A tryptophan on a helix, flanked by arginines, is the most distinctive residue of this site on the target, a DNA polymerase beta domain protein region from Thermoprotei. The binder is an antibody Fv. All structures and binding changes are computed from modelled interfaces, not measured.

Target sequence: MARLIREWRMWSRRVAEAAEKVLGECKVYVFGSVAEGRATGGSDVDILIVSKNTPSRARDRWELIARIEEEAGLPLFHPYQIHLVNNEEAKWYYKHIRKKIQINTSHQPQKA

Starting design: VH: QVQLQESGPGLVKPSQTLSLTCSFSGFSLSTGGREVGWIRQPSGKGLEWLAHIKSFDPKIYNPSLKSRLTISKDTSKNQVSLKITSVTAADTAVYFCAHRDNRRGSFDYWGQGTLVTVSS VL: DIQMTQSTSSLSASVGDRVTITCRASQSIIDYLNWYQQKPGKAVKLLIYYTDLLQSGVPSRFSGSGSGTDYTLTISSLQQEDFATYFCQQSLGPPYTFGQGTKLEIK

In silico complex, binder last:
């Protein structure tokens, strides 16, 4: 748990790369206590994944999140909280998140 | 097995501070992904979420009550406490503590509740 | 604040009936919707989280559906033990508000 949180930049990049494989083009952000610089060894790592390919049914989203976790190599028990939303739903997160850090993959460098 | 139990004063006078304790077993707040929250229910009425606390900050409060609420934990004793200041008759309710699964965002195990009456 | 409305406060039904309980949010809650069951003298029980995912140990006659602002809980064949009050709750953001409840009574 503490090592998974300490290495959050590496694990978040793995999640972003996995999300791109599973969903195609997407935007991935870390938010919450990690992004705000107040994370501890018991903190969660909140990840927002935004994709136009996010399915409409909740059950299908839950299954895609599980595939992303597996592809990223996350263990069964881990501190990463993955939120999968479409572009319209992301607006709520953009309005209510105090700070977010966009995670770039080697194929999608951060855009201005 | 996850179990939670509330304890409280039963009767509190107006303007005083209400103090509640949740004692739990079957999980720990020393690791991530687990949370404990407080929900109340006035007699014959609906449920109102008050606050919850994660293994390590932040504490999350109902904004309408935030100025009067303090949630804290004692991880070594498996306890979470809630204080409500300046109570009135409107604070009379059954108070529940509950385990929250952070990944699911749901209160999946609840205590049986403790009644607190605010009366002079 | 996101208001959760259960338009029916009380519903009468018989054992064996199919029952549907509705819940409406004042804005889209992005499938972050839970259902709870409350019986007098007992701990509140989680039935469904994330709109349609069944909590472990909950009978398969319970199911959930919906999206955006409109959500439903369905009991496909009502049993004697299902007479209770049912609450929806949004888990998108604080305050994590509940609907006022729907009491399911014997017809």
């Amino acid at each position: 748990m503490a090592r998974l949180i300490r290495e959050w930049r590496m694990w978040s990049r793995r999640v972003a790369e996995a999300a791109e494989k599973v969903l195609g083009e997407c935007k991935v952000y870390v938010f919450g206590s990690v992004a705000e610089g107040r994370a501890t060894g018991g903190s969660d790592v909140d990840i927002l994944i935004v994709s136009k390919n996010t399915p409409s049914r909740a059950r299908d989203r839950w299954e895609l999140i599980a595939r992303i976790e597996e592809e990223a190599g996350l263990p069964l028990f881990h501190p990463y909280q993955i939120h999968l939303v479409n572009n319209e739903e992301a607006k709520w997160y953009y309005k209510h998140i105090r700070k977010k850090i966009q995670i770039n993959t080697s194929h999608q460098p951060q855009k201005a | 097995q996850v179990q939670l139990q509330e304890s409280g004063p039963g009767l509190v006078k107006p303007s005083q501070t209400l103090s509640l304790t949740c004692s739990f077993s079957g999980f720990s707040l020393s690791t991530g992904g687990r949370e404990v929250g407080w929900i109340r229910q006035p007699s014959g009425k609906g449920l109102e979420w008050l606050a919850h606390i994660k293994s390590f900050d932040p504490k999350i409060y109902n904004p309408s009550l935030k100025s009067r609420l303090t949630i804290s934990k004692d991880t070594s004793k498996n306890q979470v406490s809630l204080k409500i200041t300046s109570v009135t008759a409107a604070d009379t309710a059954v108070y529940f503590c509950a385990h929250r699964d952070n990944r699911r965002g749901s209160f999946d195990y609840w205590g049986q509740g403790t009644l607190v009456t605010v009366s002079s | 604040d996101i208001q959760m409305t259960q338009s029916t406060s009380s519903l009468s039904a018989s054992v064996g009936d199919r029952v549907t309980i509705t819940c409406r949010a004042s804005q889209s809650i992005i499938d972050y919707l839970n259902w709870y069951q409350q019986k007098p003298g007992k701990a509140v029980k989680l039935l469904i989280y994330y709109t349609d995912l069944l909590q472990s140990g909950v009978p398969s006659r319970f199911s959930g559906s919906g999206s955006g602002t409109d959500y439903t809980l369905t009991i496909s064949s009502l049993q004697q033990e299902d007479f209770a009050t049912y609450f929806c709750q949004q888990s998108l953001g604080p305050p994590y508000t509940f609907g006022q409840g729907t009491k399911l009574e014997i017809k």

Numbering is sequential along each chain. Binder residues are marked VH or VL, and unmarked residues, such as that tryptophan, Trp62, are the target's. Each variant is built from and compared with the reference, the best design so far.

The first replacement, VH Arg103→Leu, removes a CDR-H3 arginine that lies against Trp62 and forms a salt bridge with Glu69. Predicted affinity is far lower, and the variant cannot be placed reliably on the target. Losing the bridge may contribute, as may the shape of leucine.

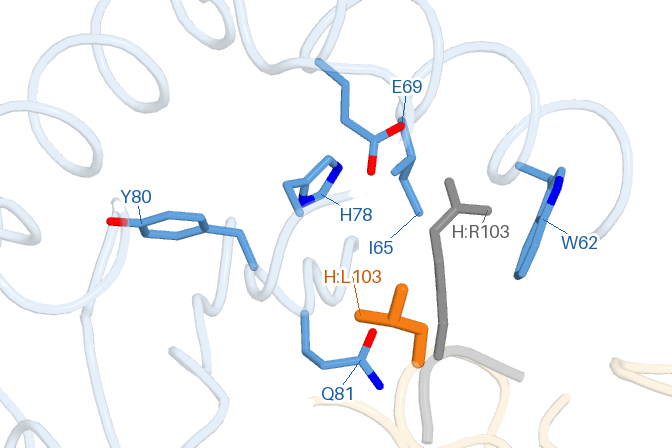
VH Arg103→Leu is overlaid on the reference pose near Trp62 and Glu69, with the old side chain gray, the new orange and target residues blue. The close-ups each come from a single predicted structure, whose polar contacts are dashed; a bond that most other predictions lack is treated as absent in the text.

One variant combines VH Pro58→Ile, VH Arg103→Ser and VL Tyr50→Trp. The proline grazes Arg38, the arginine meets Trp62 and Glu69, and the tyrosine covers Ala58, Arg61 and Trp62. It scores far below the reference. No dependable complex emerges, and the three effects cannot be separated.

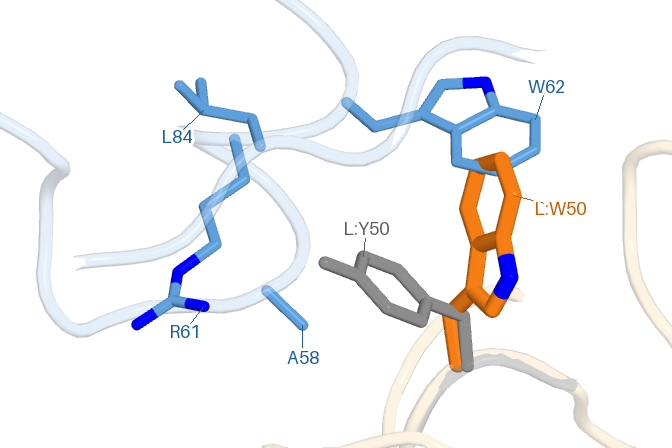
VL Tyr50→Trp is overlaid on the reference pose beside Ala58, Arg61 and Trp62.

In CDR-L3, VL Leu92→His alters a residue resting on Trp92. The variant is predicted to bind much worse. Its placement is uncertain, but polar histidine is plausibly a poorer partner for the indole ring.

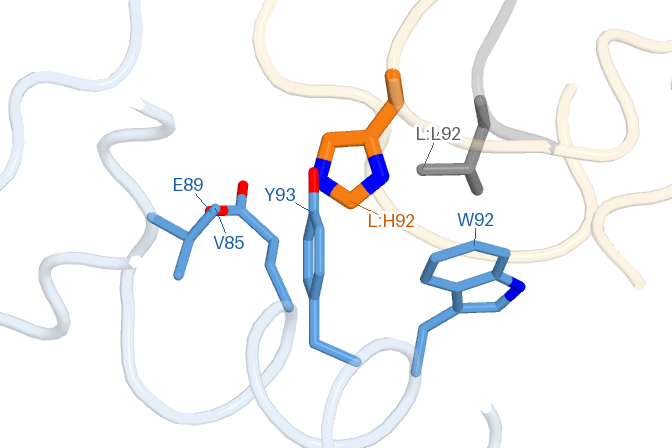
VL Leu92→His is shown with Glu89, Trp92 and Tyr93.

VL Ile30→Arg changes a CDR-L1 residue lying against Glu89 and Tyr93. Predicted affinity is much lower, with no well-defined binding geometry. Although Glu89 offers an opposite charge, this spot seems to prefer a compact, nonpolar side chain.

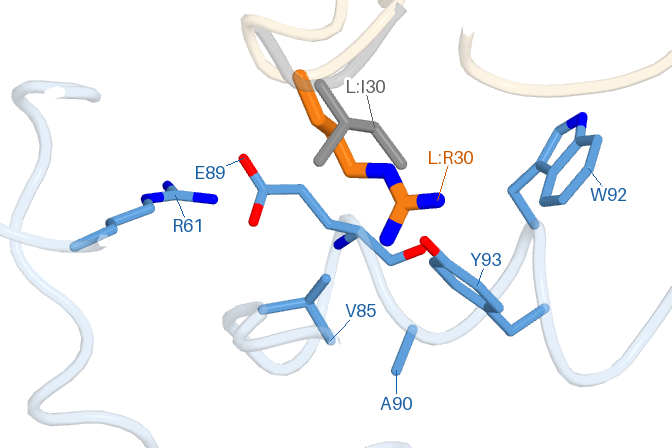
VL Ile30→Arg is overlaid on the reference pose near Glu89, Trp92 and Tyr93.

VH Asn102→Met replaces a CDR-H3 residue with a hydrogen bond to Asp44 and a backbone hydrogen bond to Gln81. The variant scores about level with the reference and is not kept. Methionine lies along Asp44, Pro79 and Gln81, so packing may compensate for the lost bonds.

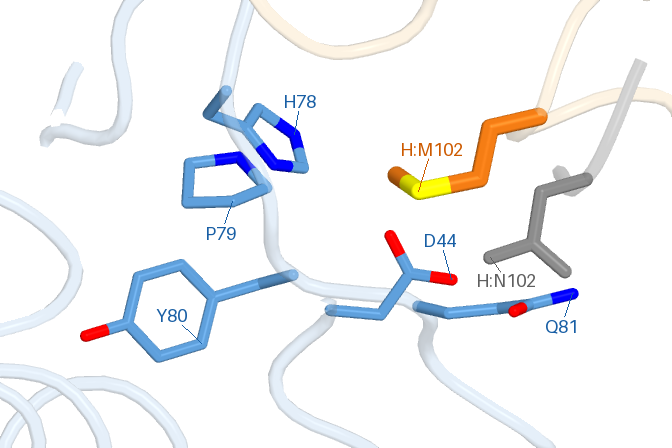
VH Asn102→Met is shown with Asp44, Pro79 and Gln81.

VL Asp31→Arg reverses the charge of a CDR-L1 residue that touches Ala58 and forms a salt bridge with Arg61. The result scores far below the reference. No reliable pose is available, but repulsion from Arg61 and neighbouring target arginines is a likely cause.

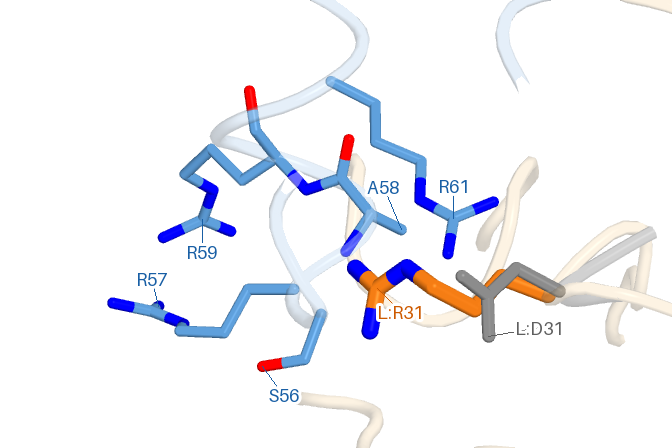
VL Asp31→Arg is overlaid on the reference pose near Arg57, Arg59 and Arg61.

In CDR-L2, VL Leu53→His replaces a side chain nestled against Arg59 and Trp62. This variant is predicted to bind far worse, and its orientation is unresolved. Leucine probably fits the indole and the arginine's hydrocarbon stem better than histidine does.

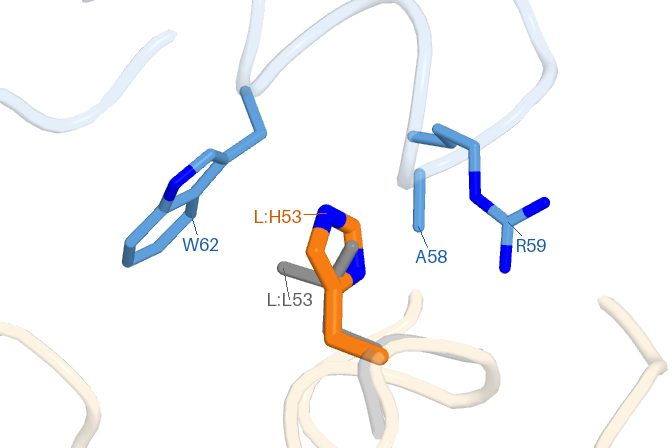
VL Leu53→His is overlaid on the reference pose beside Arg59 and Trp62.

VH Pro58→Glu changes the CDR-H2 proline that grazes Arg38. Predicted affinity is higher, and the variant becomes the reference. Glutamate only brushes Ser33 and Ser43, so the contacts do not explain the gain.

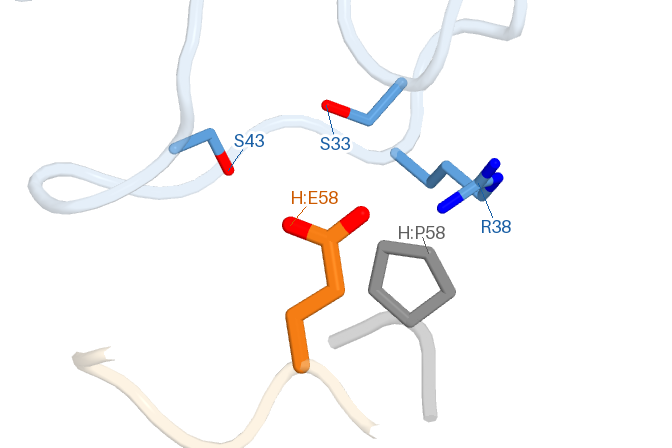
VH Pro58→Glu is shown with Ser33, Arg38 and Ser43.

VL Asp31→Leu removes the aspartate that meets Ala58 and pairs with Arg61, and that in this reference also lies near the negative Glu89. The variant scores far above the reference and takes its place. Leucine rests against Ala58 and Arg61, while VL Ile30 gains contact with Trp92. Nonpolar packing and relief from repulsion apparently outweigh the salt bridge.

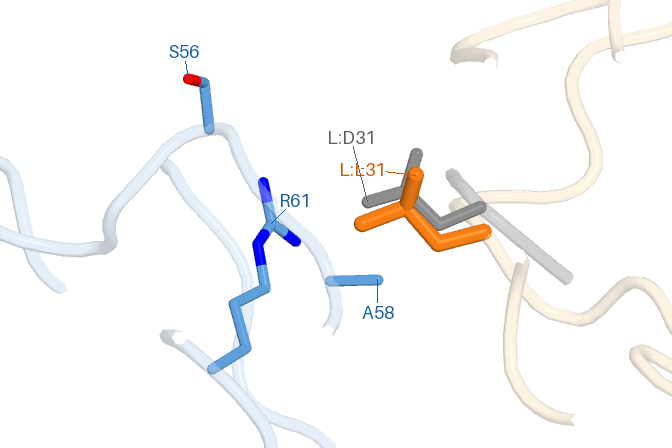
VL Asp31→Leu is shown with Ala58 and Arg61.

VH Lys54→Val removes a CDR-H2 salt bridge to Asp44. Predicted affinity is essentially unchanged, and the lysine stays. Valine makes no consistent contact, suggesting that the bridge adds little overall.

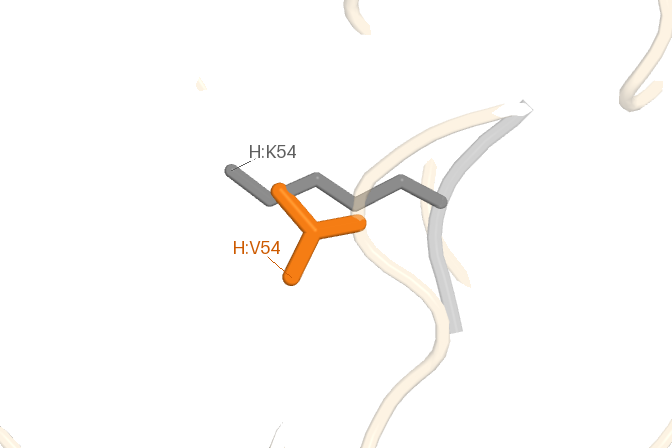
VH Lys54→Val is shown with the reference binder overlaid on the variant's pose.

VL Tyr50→Leu exchanges the CDR-L2 ring covering Ala58, Arg61 and Trp62. The variant is predicted to bind worse. Leucine touches Trp62 and forms a backbone hydrogen bond with it, and VL Tyr32 gains a hydrogen bond to Tyr93. These probably fail to offset the lost coverage of Ala58 and Arg61.

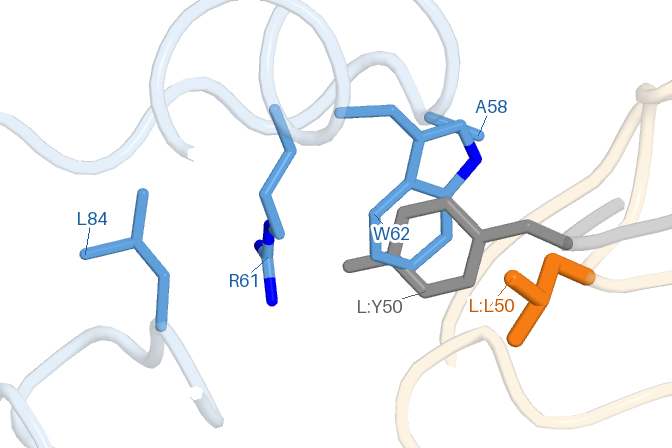
VL Tyr50→Leu is shown with Ala58, Arg61 and Trp62.

VH Arg103→Ile replaces the arginine that contacts Trp62 and bridges to Glu69. The variant scores on a par with the reference, which keeps its arginine. Isoleucine retains the Trp62 contact, while VL Tyr50 loses touch with Arg61. The bridge therefore appears dispensable here. The contrast with leucine could reflect side-chain branching or the changed reference, and the contacts do not settle which.

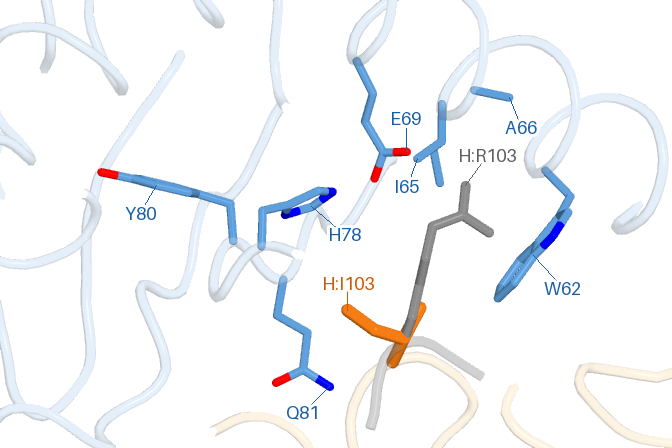
VH Arg103→Ile is shown with Trp62, Ile65 and Glu69.

VH Phe56→Ser, VH Asn102→Phe and VH Arg104→Leu come together. The original phenylalanine touches Met1, Gly41 and Gly42, the asparagine bonds to Asp44 and Gln81, and the arginine lies on Trp62. Predicted affinity is higher, making this the reference.

VH Ser56 keeps only Gly42, and VH Leu104 stays on Trp62. VH Phe102 spreads over Asp44, Pro79 and Gln81, preserving the backbone hydrogen bond. VH Arg103 gains its own backbone bond to Gln81, while VL Tyr49 leaves Trp62. Combining packing with backbone bonding, which methionine at VH 102 does not do, may help, but no single replacement can be credited.

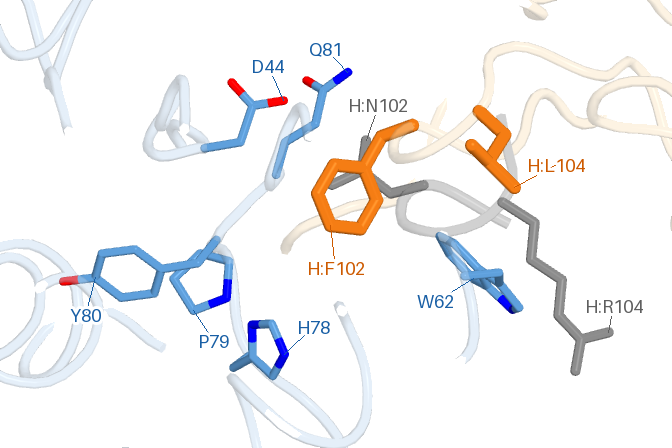
VH Asn102→Phe and VH Arg104→Leu are shown with Asp44, Trp62, Pro79 and Gln81.

VH Phe102→His, VH Leu104→Trp and VL Leu92→Phe respectively alter contacts with the patch around Pro79, with Trp62 and with Trp92. The variant scores far below the reference. The new tryptophan and phenylalanine keep their partners, but histidine merely skims Asp44, His78 and Gln81. VH Arg103 loses Trp62 and its backbone bond to Gln81, and VL Ile30 loses Trp92. Poorer packing by histidine or crowding by the larger rings could be responsible.

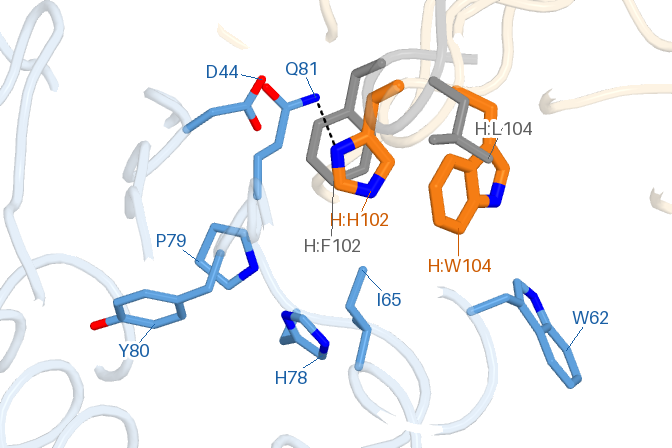
VH Phe102→His and VH Leu104→Trp are shown with Asp44, Trp62, His78 and Gln81.

VH Ser56→Asp, VL Ile30→Asn and VL Leu31→Asp are introduced jointly. The serine touches Gly42, the isoleucine meets Glu89, Trp92 and Tyr93, and the leucine covers Ala58 and Arg61. The variant is predicted to bind far worse and yields no trustworthy pose. Undoing the favorable VL 31 replacement probably contributes, though its share is not isolated.

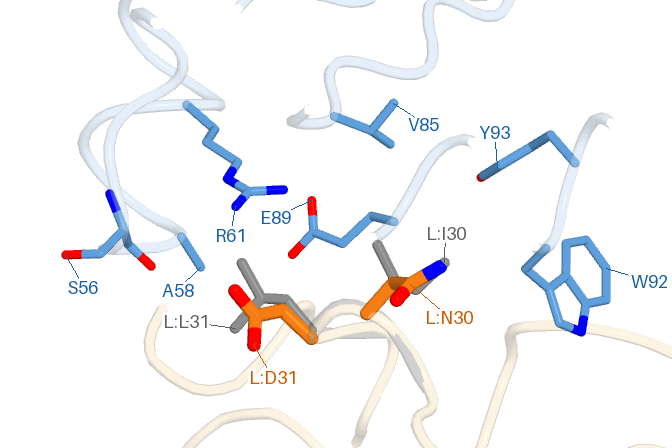
VL Ile30→Asn and VL Leu31→Asp are overlaid on the reference pose near Arg61, Glu89 and Trp92.

The best design overall carries VH Phe56→Ser, VH Pro58→Glu, VH Asn102→Phe, VH Arg104→Leu and VL Asp31→Leu. It is predicted to bind far better than the start, with a confidently modelled interface.

Final design: VH: QVQLQESGPGLVKPSQTLSLTCSFSGFSLSTGGREVGWIRQPSGKGLEWLAHIKSSDEKIYNPSLKSRLTISKDTSKNQVSLKITSVTAADTAVYFCAHRDFRLGSFDYWGQGTLVTVSS VL: DIQMTQSTSSLSASVGDRVTITCRASQSIILYLNWYQQKPGKAVKLLIYYTDLLQSGVPSRFSGSGSGTDYTLTISSLQQEDFATYFCQQSLGPPYTFGQGTKLEIK

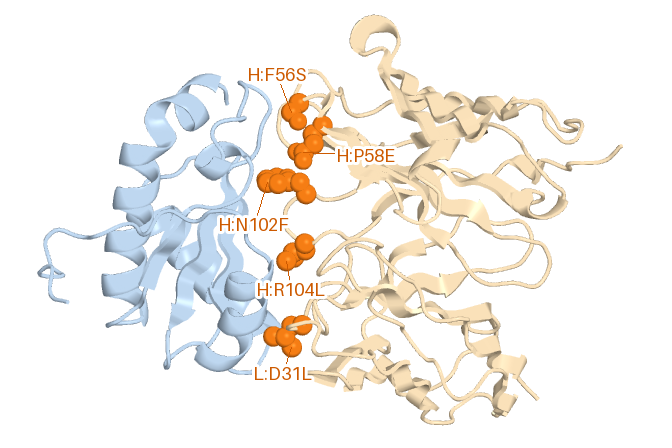
The final complex shows the target in pale blue, the binder in pale orange and side chains differing from the start as orange spheres.

The predictions favor largely nonpolar coverage of the target's helices. VL Ile30 and VL Leu92 suit the Trp92 patch, VL Leu31 suits Ala58 and Arg61, and VL Leu53 and the broad ring of VL Tyr50 flank Trp62, with VL Asp52 hydrogen bonding to Arg59. In CDR-H3, the favored combination places phenylalanine at VH 102 over Pro79, keeps backbone bonds to Gln81, and holds VH 103 and VH 104 against Trp62. Individual salt bridges appear less important, and the preference for glutamate at VH 58 is unexplained. The predictions argue against arginine at VL 30, either charge at VL 31, histidine at VL 53 or VL 92, and leucine at VL 50 or, at least in the starting design, VH 103.